# Designing a minibinder for a Tamlana nuclear transport factor 2 family protein

The target is a nuclear transport factor 2 family protein from Tamlana.

Target sequence: MNKLIENISDINDLILQGKILEAFDLYYDDNVVIQENNKEGCLGKSENRKQIKRFVEAITEFRSAKPLHVTIGERITMVEWQFDLLHKTRGALNIKKVIVQEWRNNKIIGERQYFGA

Starting binder sequence: SELEKLAKFLERGYETYKSWVKDPEKNPKIKEGIKSFKEFLKNLRKDLKEDPEKVIKEMNELIEMFKAVGDEDSQYQANKIEAAAKKLASLLAQ

Structure prediction before any mutation:
């Protein structure tokens, strides 16, 4: 419990600084599966990193990130995020999503992201 | 290739699950799950090329074996195999 609180606090602080790839590299298991809504999951750290890197490189301005709610269970965390980003081809993006993360041995071994269209 | 990425994901999943199990000899279901998964991996790349429907069937059997163990680590293993099976099914539909 205390270690999970420390870990979720640290990953959230990195995200607040726009250090998304650093948070990913530090806290995600090599065999992680990340799923957006009902899409098929993206399998493994390497493939997920490529997708995250592509998104991050398109951000021209990281305006804000706000963790609106944080819930911490035994092996699961849930964070409601509000992001305000400027994207090079999509313009201003206002993203609200809930990120559910499964933890084992201080690494995220699974993640589900829920957001609207 | 996408099939090679899938095979590597499953192989890493096997090693990760094994690393979580402290004493597999004390739980017959865990021991059988590890044995079955190891055997599945031996033929995986050949079967992916020659008979991917067999691979999906074997994945479904492994999913049920790991669910039957009843602990969280085995449930997570079942979930990862399920994600891989869905990915393979999607690749075959292309």
């Amino acid at each position: 419990m205390n270690k999970l609180i420390e870990n979720i606090s640290d990953i959230n602080d990195l995200i607040l600084q726009g250090k998304i790839l650093e948070a990913f590299d530090l806290y995600y298991d090599d065999n992680v599966v990340i799923q957006e809504n009902n899409k098929e999951g993206c399998l493994g750290k390497s493939e997920n990193r490529k997708q995250i890197k592509r998104f991050v490189e398109a951000i021209t301005e990281f305006r804000s990130a706000k963790p609106l709610h944080v819930t911490i269970g035994e092996r699961i965390t849930m964070v409601e995020w509000q992001f305000d980003l400027l994207h090079k081809t999509r313009g201003a993006l206002n993203i609200k999503k809930v990120i559910v993360q499964e933890w084992r041995n201080n690494k995220i071994i699974g993640e589900r992201q829920y957001f609207g269209a | 290739s996408e099939l090679e990425k899938l095979a590597k994901f499953l192989e890493r999943g096997y090693e990760t699950y094994k690393s979580w199990v402290k004493d597999p000899e004390k739980n017959p279901k865990i021991k059988e799950g590890i044995k079955s998964f190891k055997e599945f991996l031996k033929n995986l790349r050949k079967d992916l090329k020659e008979d991917p429907e067999k691979v999906i069937k074997e994945m479904n059997e492994l999913i049920e074996m790991f669910k039957a163990v009843g602990d969280e680590d085995s449930q997570y293993q079942a979930n990862k195999i399920e994600a891989a099976a869905k990915k393979l099914a999607s690749l075959l539909a292309q």

All structures and binding effects described here are computed predictions, not laboratory measurements.

## Polar contacts along helices 1 and 4

What happens when the starting binder takes p.Arg12Asn in helix 1 and p.Asp73Trp in helix 4?

Predicted affinity is far lower, so the starting design stays. Binder Arg12 lies against target Asp30 and Asn31, while binder Asp73 forms salt bridges with target Arg75 and Arg104. The mutant loses both charges and cannot be placed reliably; either mutation could be responsible.

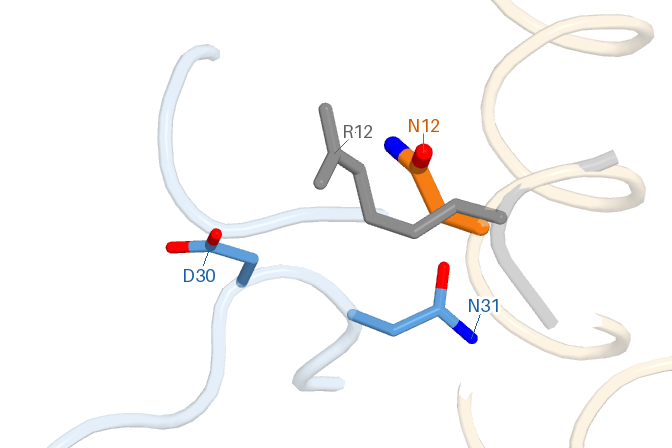
The p.Arg12Asn mutation is overlaid on the earlier pose, with the old side chain gray, the new one orange, and target Asp30 and Asn31 blue. The close-ups each come from a single predicted structure, whose polar contacts are dashed; some don't hold up in repeat predictions, and the text doesn't count them.

How does helix 4 respond to p.Glu72Gln and p.Lys86Arg?

The pair is expected to enhance affinity and is carried forward. Binder Gln72 still rests against target Arg75, though without glutamate's salt bridge. Binder Arg86 hydrogen-bonds to the backbone of target Asn38, whereas lysine only grazes target Glu40. The salt bridge appears dispensable, but neither mutation can claim the gain alone.

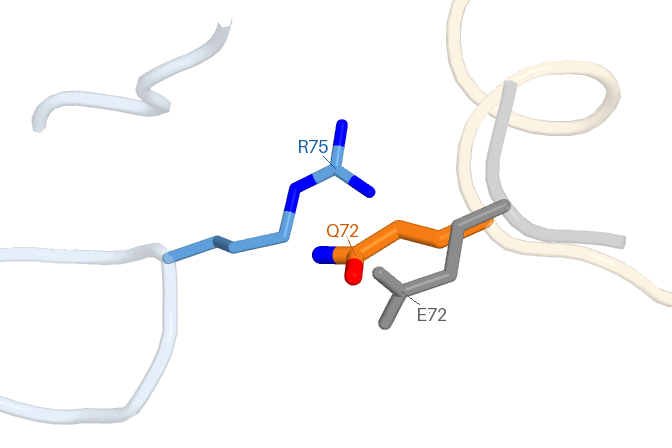
The p.Glu72Gln mutation is shown beside target Arg75.

What does p.Ser90Tyr do near the end of helix 4?

It is predicted to diminish binding and is dropped. Tyrosine leans on target Glu40, which serine hardly reaches, but binder Lys87 loses its salt bridge to that residue. Helix 1 also loses contacts with target Gly44 and Asn31, although binder Arg12 gains a hydrogen bond to the latter. The ring may disturb more than it contributes.

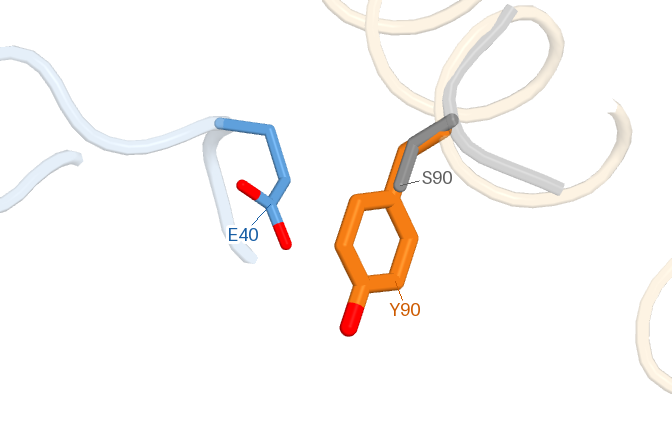
The p.Ser90Tyr mutation appears with target Glu40.

What follows from p.Phe9Lys and p.Arg12Ile in helix 1?

The modelled interface deteriorates sharply, leaving no dependable pose. In the best design so far, binder Phe9 covers target Asn31, Val33, Leu43 and Gly44, and binder Arg12 forms a salt bridge with target Asp30. Placing a charge on a partly nonpolar patch while removing a matched one is plausibly costly.

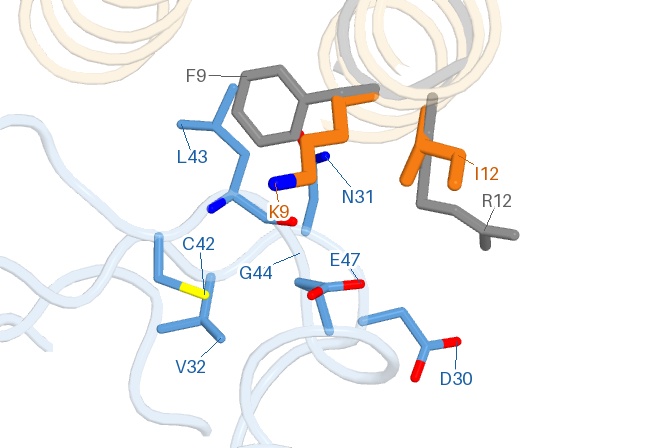
Overlaid on the earlier pose, p.Phe9Lys and p.Arg12Ile appear near target Asp30, Asn31 and Leu43.

How do p.Gln72His, p.Asp73Phe and p.Lys80Glu fare together in helix 4?

They are expected to reduce affinity greatly, and the mutant's placement is uncertain. Beforehand, binder Gln72 touches target Arg75, binder Asp73 pairs with target Arg75 and Arg104, and binder Lys80 hydrogen-bonds to the backbone of target Asn31. Phenylalanine cannot form salt bridges and glutamate cannot replace lysine as a donor, so several causes are possible.

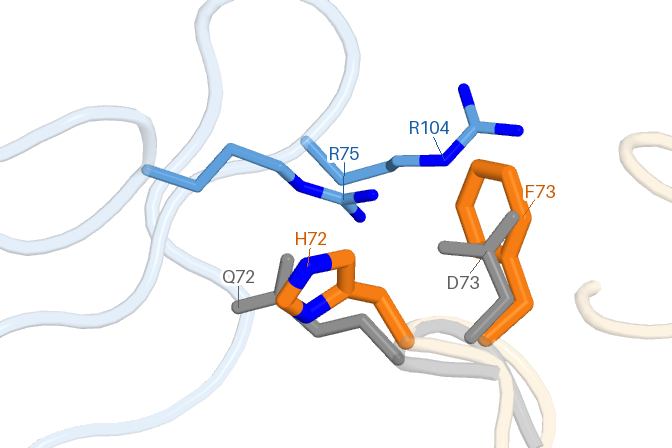
Target Arg75 and Arg104 accompany p.Asp73Phe and p.Gln72His, overlaid on the earlier pose.

What is the effect of p.Lys80Asn alone?

Predicted affinity is higher, making this mutant the best design so far. Binder Asn80 only brushes target Asn31 and Val33, giving up lysine's hydrogen bond. Binder Arg12 gains a hydrogen bond to target Asn31, while binder Gly13 loses one and binder Phe9 leaves target Gly44. These contacts do not readily explain the gain; perhaps a small, neutral amide is easier to accommodate here.

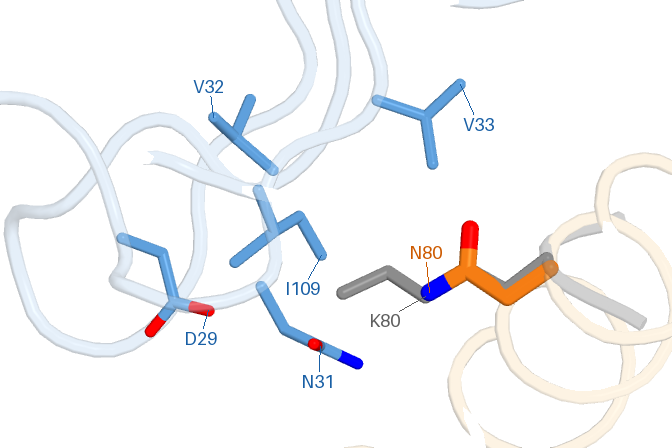
The p.Lys80Asn mutation is drawn with target Asp29, Asn31, Val33 and Ile109.

What comes of p.Val55Ala in helix 3 with p.Gln72Glu in helix 4?

Predicted affinity is lower, and neither is kept. Binder position 55 has no lasting target contact in either form. Binder Glu72 regains the salt bridge with target Arg75 in place of glutamine's hydrogen bond and packing. Packing may matter more than charge here, though alanine could also loosen the binder's fold.

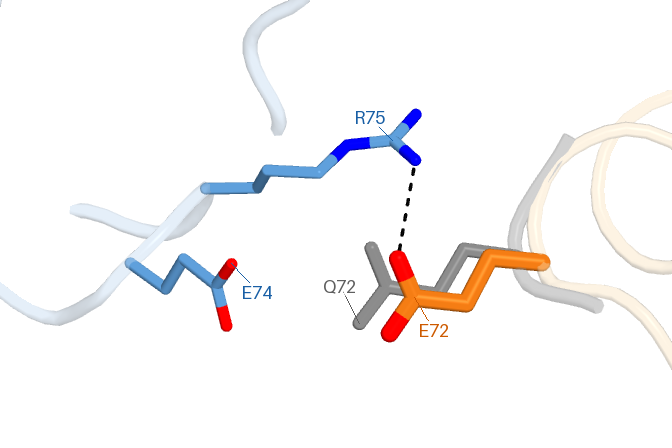
The p.Gln72Glu mutation sits beside target Glu74 and Arg75.

How does the binder fare with p.Lys5Leu, p.Gln72Arg and p.Arg86Leu?

This set is predicted to diminish binding substantially. In helix 1, Leu5 touches target Glu47 without lysine's salt bridge, although a like-charge approach to target Lys50 disappears. Binder Arg72 brings positive charge against target Arg75. Binder Leu86 loses the hydrogen bond to target Asn38 and scarcely meets target Glu40. Repulsion and lost polar contacts may both contribute.

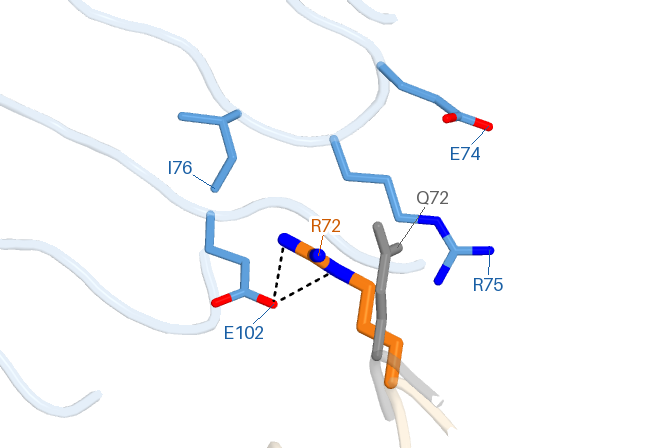
The p.Gln72Arg mutation is shown among target Glu74, Arg75, Ile76 and Glu102.

## The target's Leu43 patch and arginine pair

What results from p.Leu3Lys, p.Phe9Leu and p.Gln77Met?

The modelled interface improves, and all three are carried forward. Binder positions 3 and 77 make no persistent target contact before or after. Binder Leu9 keeps its backbone hydrogen bond to target Asn31 and its packing against target Leu43, but covers less than phenylalanine. Binder Arg12 gains a hydrogen bond to the backbone of target Asp30, and binder Tyr76 gains one to target Asp29. Losses include the salt bridge from binder Lys5 to target Glu47. The helices may settle differently, but no single mutation can be credited.

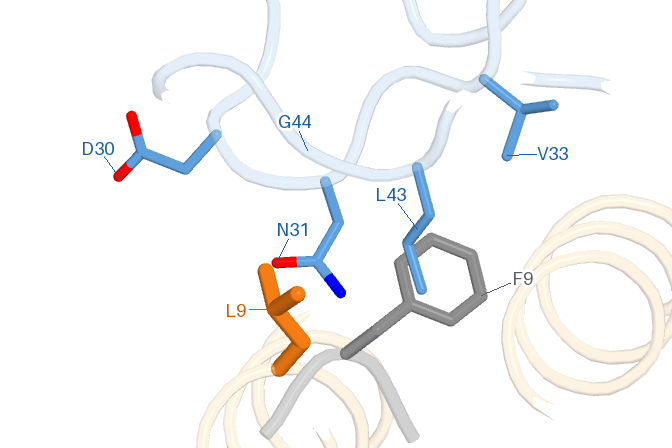
The p.Phe9Leu mutation appears with target Asn31, Val33 and Leu43.

What do p.Asp73Asn and p.Tyr76Asp do in helix 4?

They are expected to reduce affinity severely, and no reliable pose emerges. Asparagine lacks the charge that binder Asp73 offers target Arg75 and Arg104. Binder Tyr76 hydrogen-bonds to target Asp29 and lies against target Asn31 and Ile109; aspartate removes the ring and might repel that acidic neighbour.

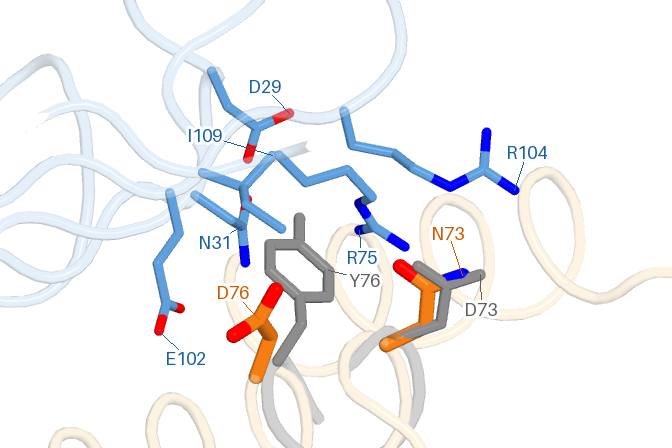
On the earlier pose, p.Tyr76Asp and p.Asp73Asn are overlaid near target Asp29, Arg75, Arg104 and Ile109.

Where do p.Gln72Trp, p.Ala84Ile and p.Arg86Lys lead?

Predicted affinity is much lower. Before the change, binder Gln72 hydrogen-bonds to target Arg75, binder Ala84 skims target Leu43, and binder Arg86 rests on target Glu40. Added bulk may crowd helix 4, but without a trustworthy pose the cause stays unresolved.

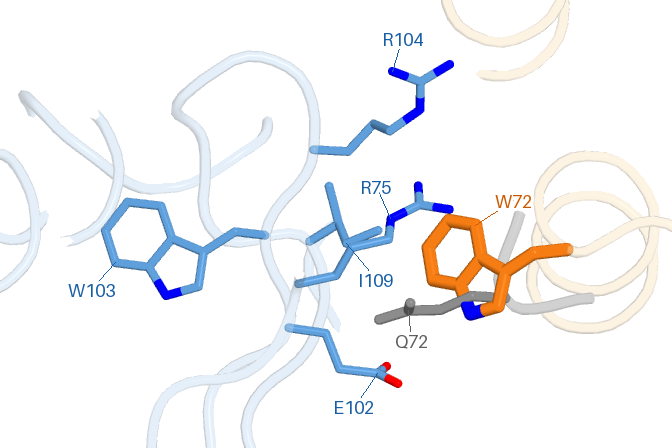
The p.Gln72Trp mutation is drawn with target Arg75, Glu102 and Arg104.

How does the interface respond to p.Gln72Met and p.Ala83Leu?

The modelled interface deteriorates markedly. Binder Met72 touches target Arg75, Ile76 and Glu102 but lacks glutamine's hydrogen bond. Binder Leu83 keeps alanine's contacts with target Val33 and Leu43 and extends to target Glu40 and Gly41. Meanwhile, binder Leu9 leaves target Leu43 and binder Arg12 loses its hydrogen bond to target Asp30. One reading is that extra bulk on helix 4 displaces helix 1.

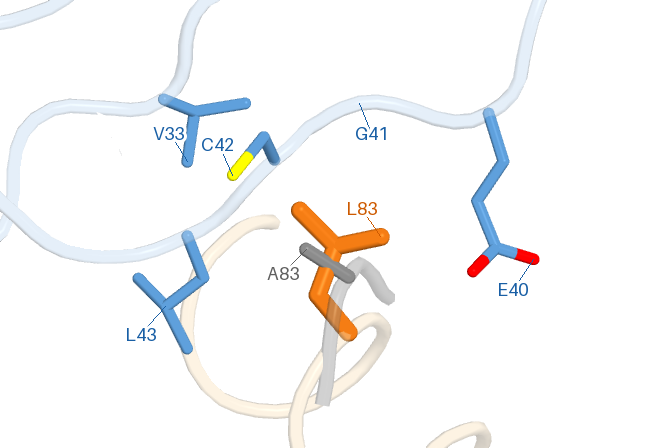
The p.Ala83Leu mutation appears among target Val33, Glu40, Gly41 and Leu43.

What happens with p.Gln72Leu and p.Ala89Glu?

The pair is predicted to boost binding and joins the best design so far. Binder Leu72 gives up glutamine's hydrogen bond and nestles against target Arg75 and Glu102, while binder position 89 still has no stable target contact. The backbone of binder Trp20 gains a hydrogen bond to target Arg104, and binder Asn79 meets target Val33. Leucine may suit the hydrocarbon stems of its charged neighbours, though an indirect contribution from binder Glu89 is possible.

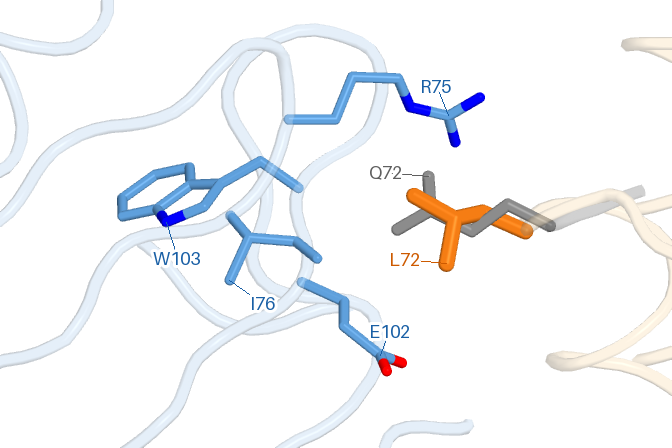
The p.Gln72Leu mutation is shown with target Arg75, Ile76 and Glu102.

## The surfaces around target Asn31 and Glu102

What is the result of p.Asp73Glu with p.Asn80Tyr?

Predicted affinity is far lower, with no convincing placement. Binder Asn80 by now hydrogen-bonds to the backbone and side chain of target Asn31 and touches target Leu43, in a space that tyrosine may overfill. Glutamate preserves the charge of binder Asp73, but its extra length could misalign the salt bridges to target Arg75 and Arg104.

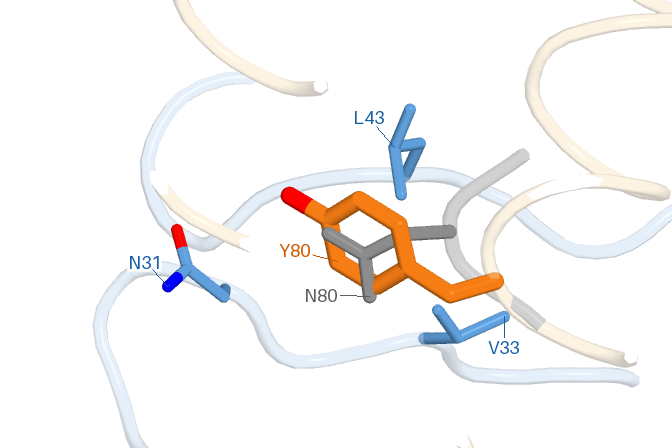
The p.Asn80Tyr mutation sits near target Asn31, Val33 and Leu43.

How do p.Leu9Asn, p.Tyr76Asp and p.Ala83Leu act together?

They are predicted to diminish binding greatly, and the pose is undetermined. Binder Leu9 and Ala83 otherwise share target Leu43, while binder Tyr76 spans target Asp29, Asn31 and Ile109. Both helix 4 mutations also occur in earlier unfavorable mutants, which casts suspicion on them without isolating either.

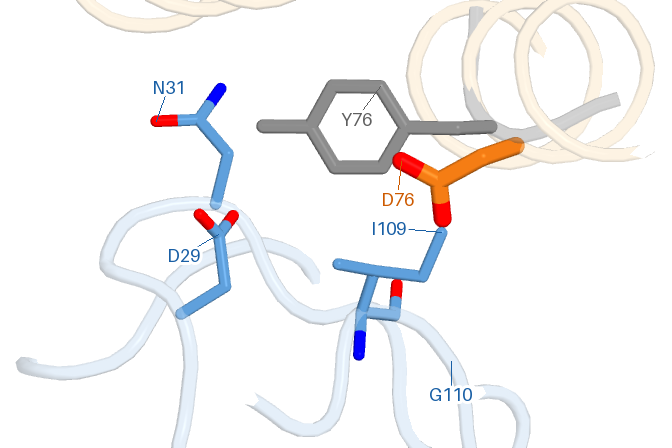
The p.Tyr76Asp mutation is overlaid on the earlier pose beside target Asp29, Asn31 and Ile109.

What changes with p.Leu72Ser and p.Arg86Val?

The modelled interface deteriorates considerably. Binder Ser72 hydrogen-bonds to target Glu102 but loses leucine's packing there and against target Arg75. Binder Val86 still touches target Glu40. The contacts recently gained by binder Trp20 and Asn79 vanish, suggesting that the new hydrogen bond cannot offset a looser fit.

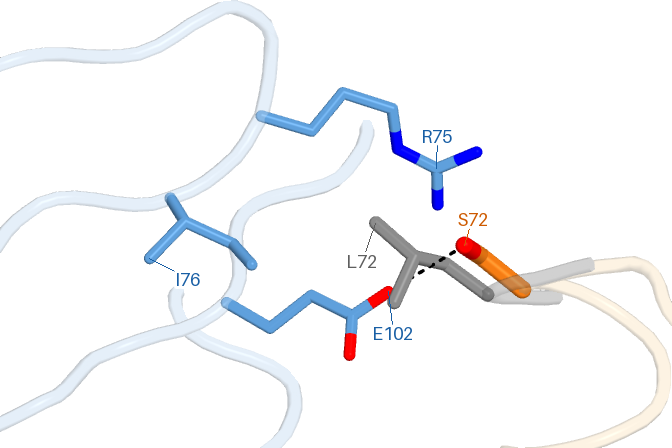
The p.Leu72Ser mutation appears beside target Arg75, Ile76 and Glu102.

How does helix 4 fare with p.Asn80Ile and p.Ala83Glu?

The pair is expected to reduce affinity sharply, and the mutant cannot be positioned with confidence. Isoleucine's side chain cannot reproduce asparagine's hydrogen bonds to target Asn31. Glutamate puts a charge where alanine meets target Val33 and Leu43, probably an unwelcoming nonpolar setting.

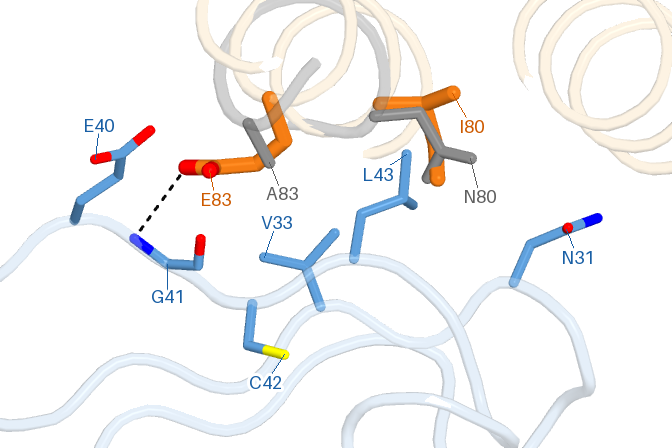
Both p.Ala83Glu and p.Asn80Ile are drawn with target Asn31, Val33, Glu40 and Leu43.

What follows from p.Leu9Tyr, p.Arg12Gly and p.Asp73Glu?

Predicted affinity is much lower, and no dependable pose results. Glycine removes the binder Arg12 side chain that hydrogen-bonds to target Asp30 and Asn31, and may destabilize helix 1. Tyrosine adds bulk where leucine meets target Leu43, and glutamate lengthens the acid facing target Arg75 and Arg104. Their effects cannot be separated.

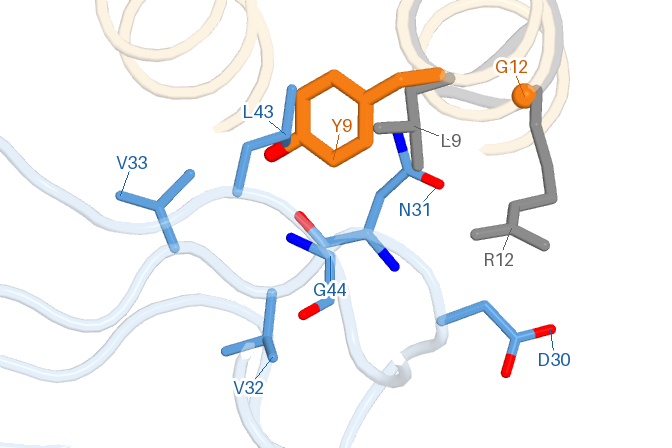
Overlaid on the earlier pose, p.Leu9Tyr and p.Arg12Gly appear with target Asp30, Asn31 and Leu43.

## The whole interface

The overall best design carries p.Leu3Lys, p.Phe9Leu, p.Glu72Leu, p.Gln77Met, p.Lys80Asn, p.Lys86Arg and p.Ala89Glu. Its predicted affinity is far higher than the starting binder's, and its interface is modelled with confidence.

Final binder sequence: SEKEKLAKLLERGYETYKSWVKDPEKNPKIKEGIKSFKEFLKNLRKDLKEDPEKVIKEMNELIEMFKAVGDLDSQYMANNIEAAARKLESLLAQ

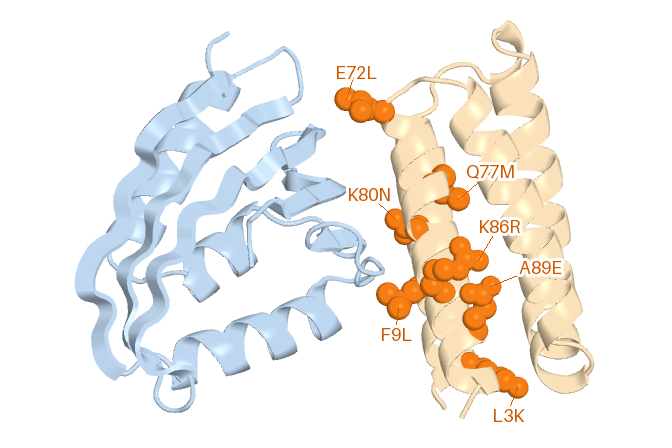
The final complex shows the target in pale blue and the binder in pale orange, with side chains that differ from the start as orange spheres.

On helix 1, the predictions favor nonpolar Leu9 against target Leu43, hydrogen-bonding Arg12 at target Asp30 and Asn31, and aromatic Trp20 against target Arg104 and Ile109.

On helix 4, they favor Leu72 packed against target Arg75 and Glu102, the short acid Asp73 paired with target Arg75 and Arg104, and Tyr76 offering its ring and hydroxyl around target Asp29. Further along, they favor the small amide Asn80 at target Asn31, compact Ala83 on target Val33 and Leu43, and long Arg86 against target Glu40. Among the retained mutations, only p.Lys80Asn is tested alone.

The predictions argue against replacing binder Arg12, Asp73 or Tyr76, adding charge at binder positions 9 or 72, and adding bulk or charge at 80 or 83, although most of this evidence comes from combined mutations. They also disfavor tyrosine at binder position 90, where new packing comes at the expense of existing contacts.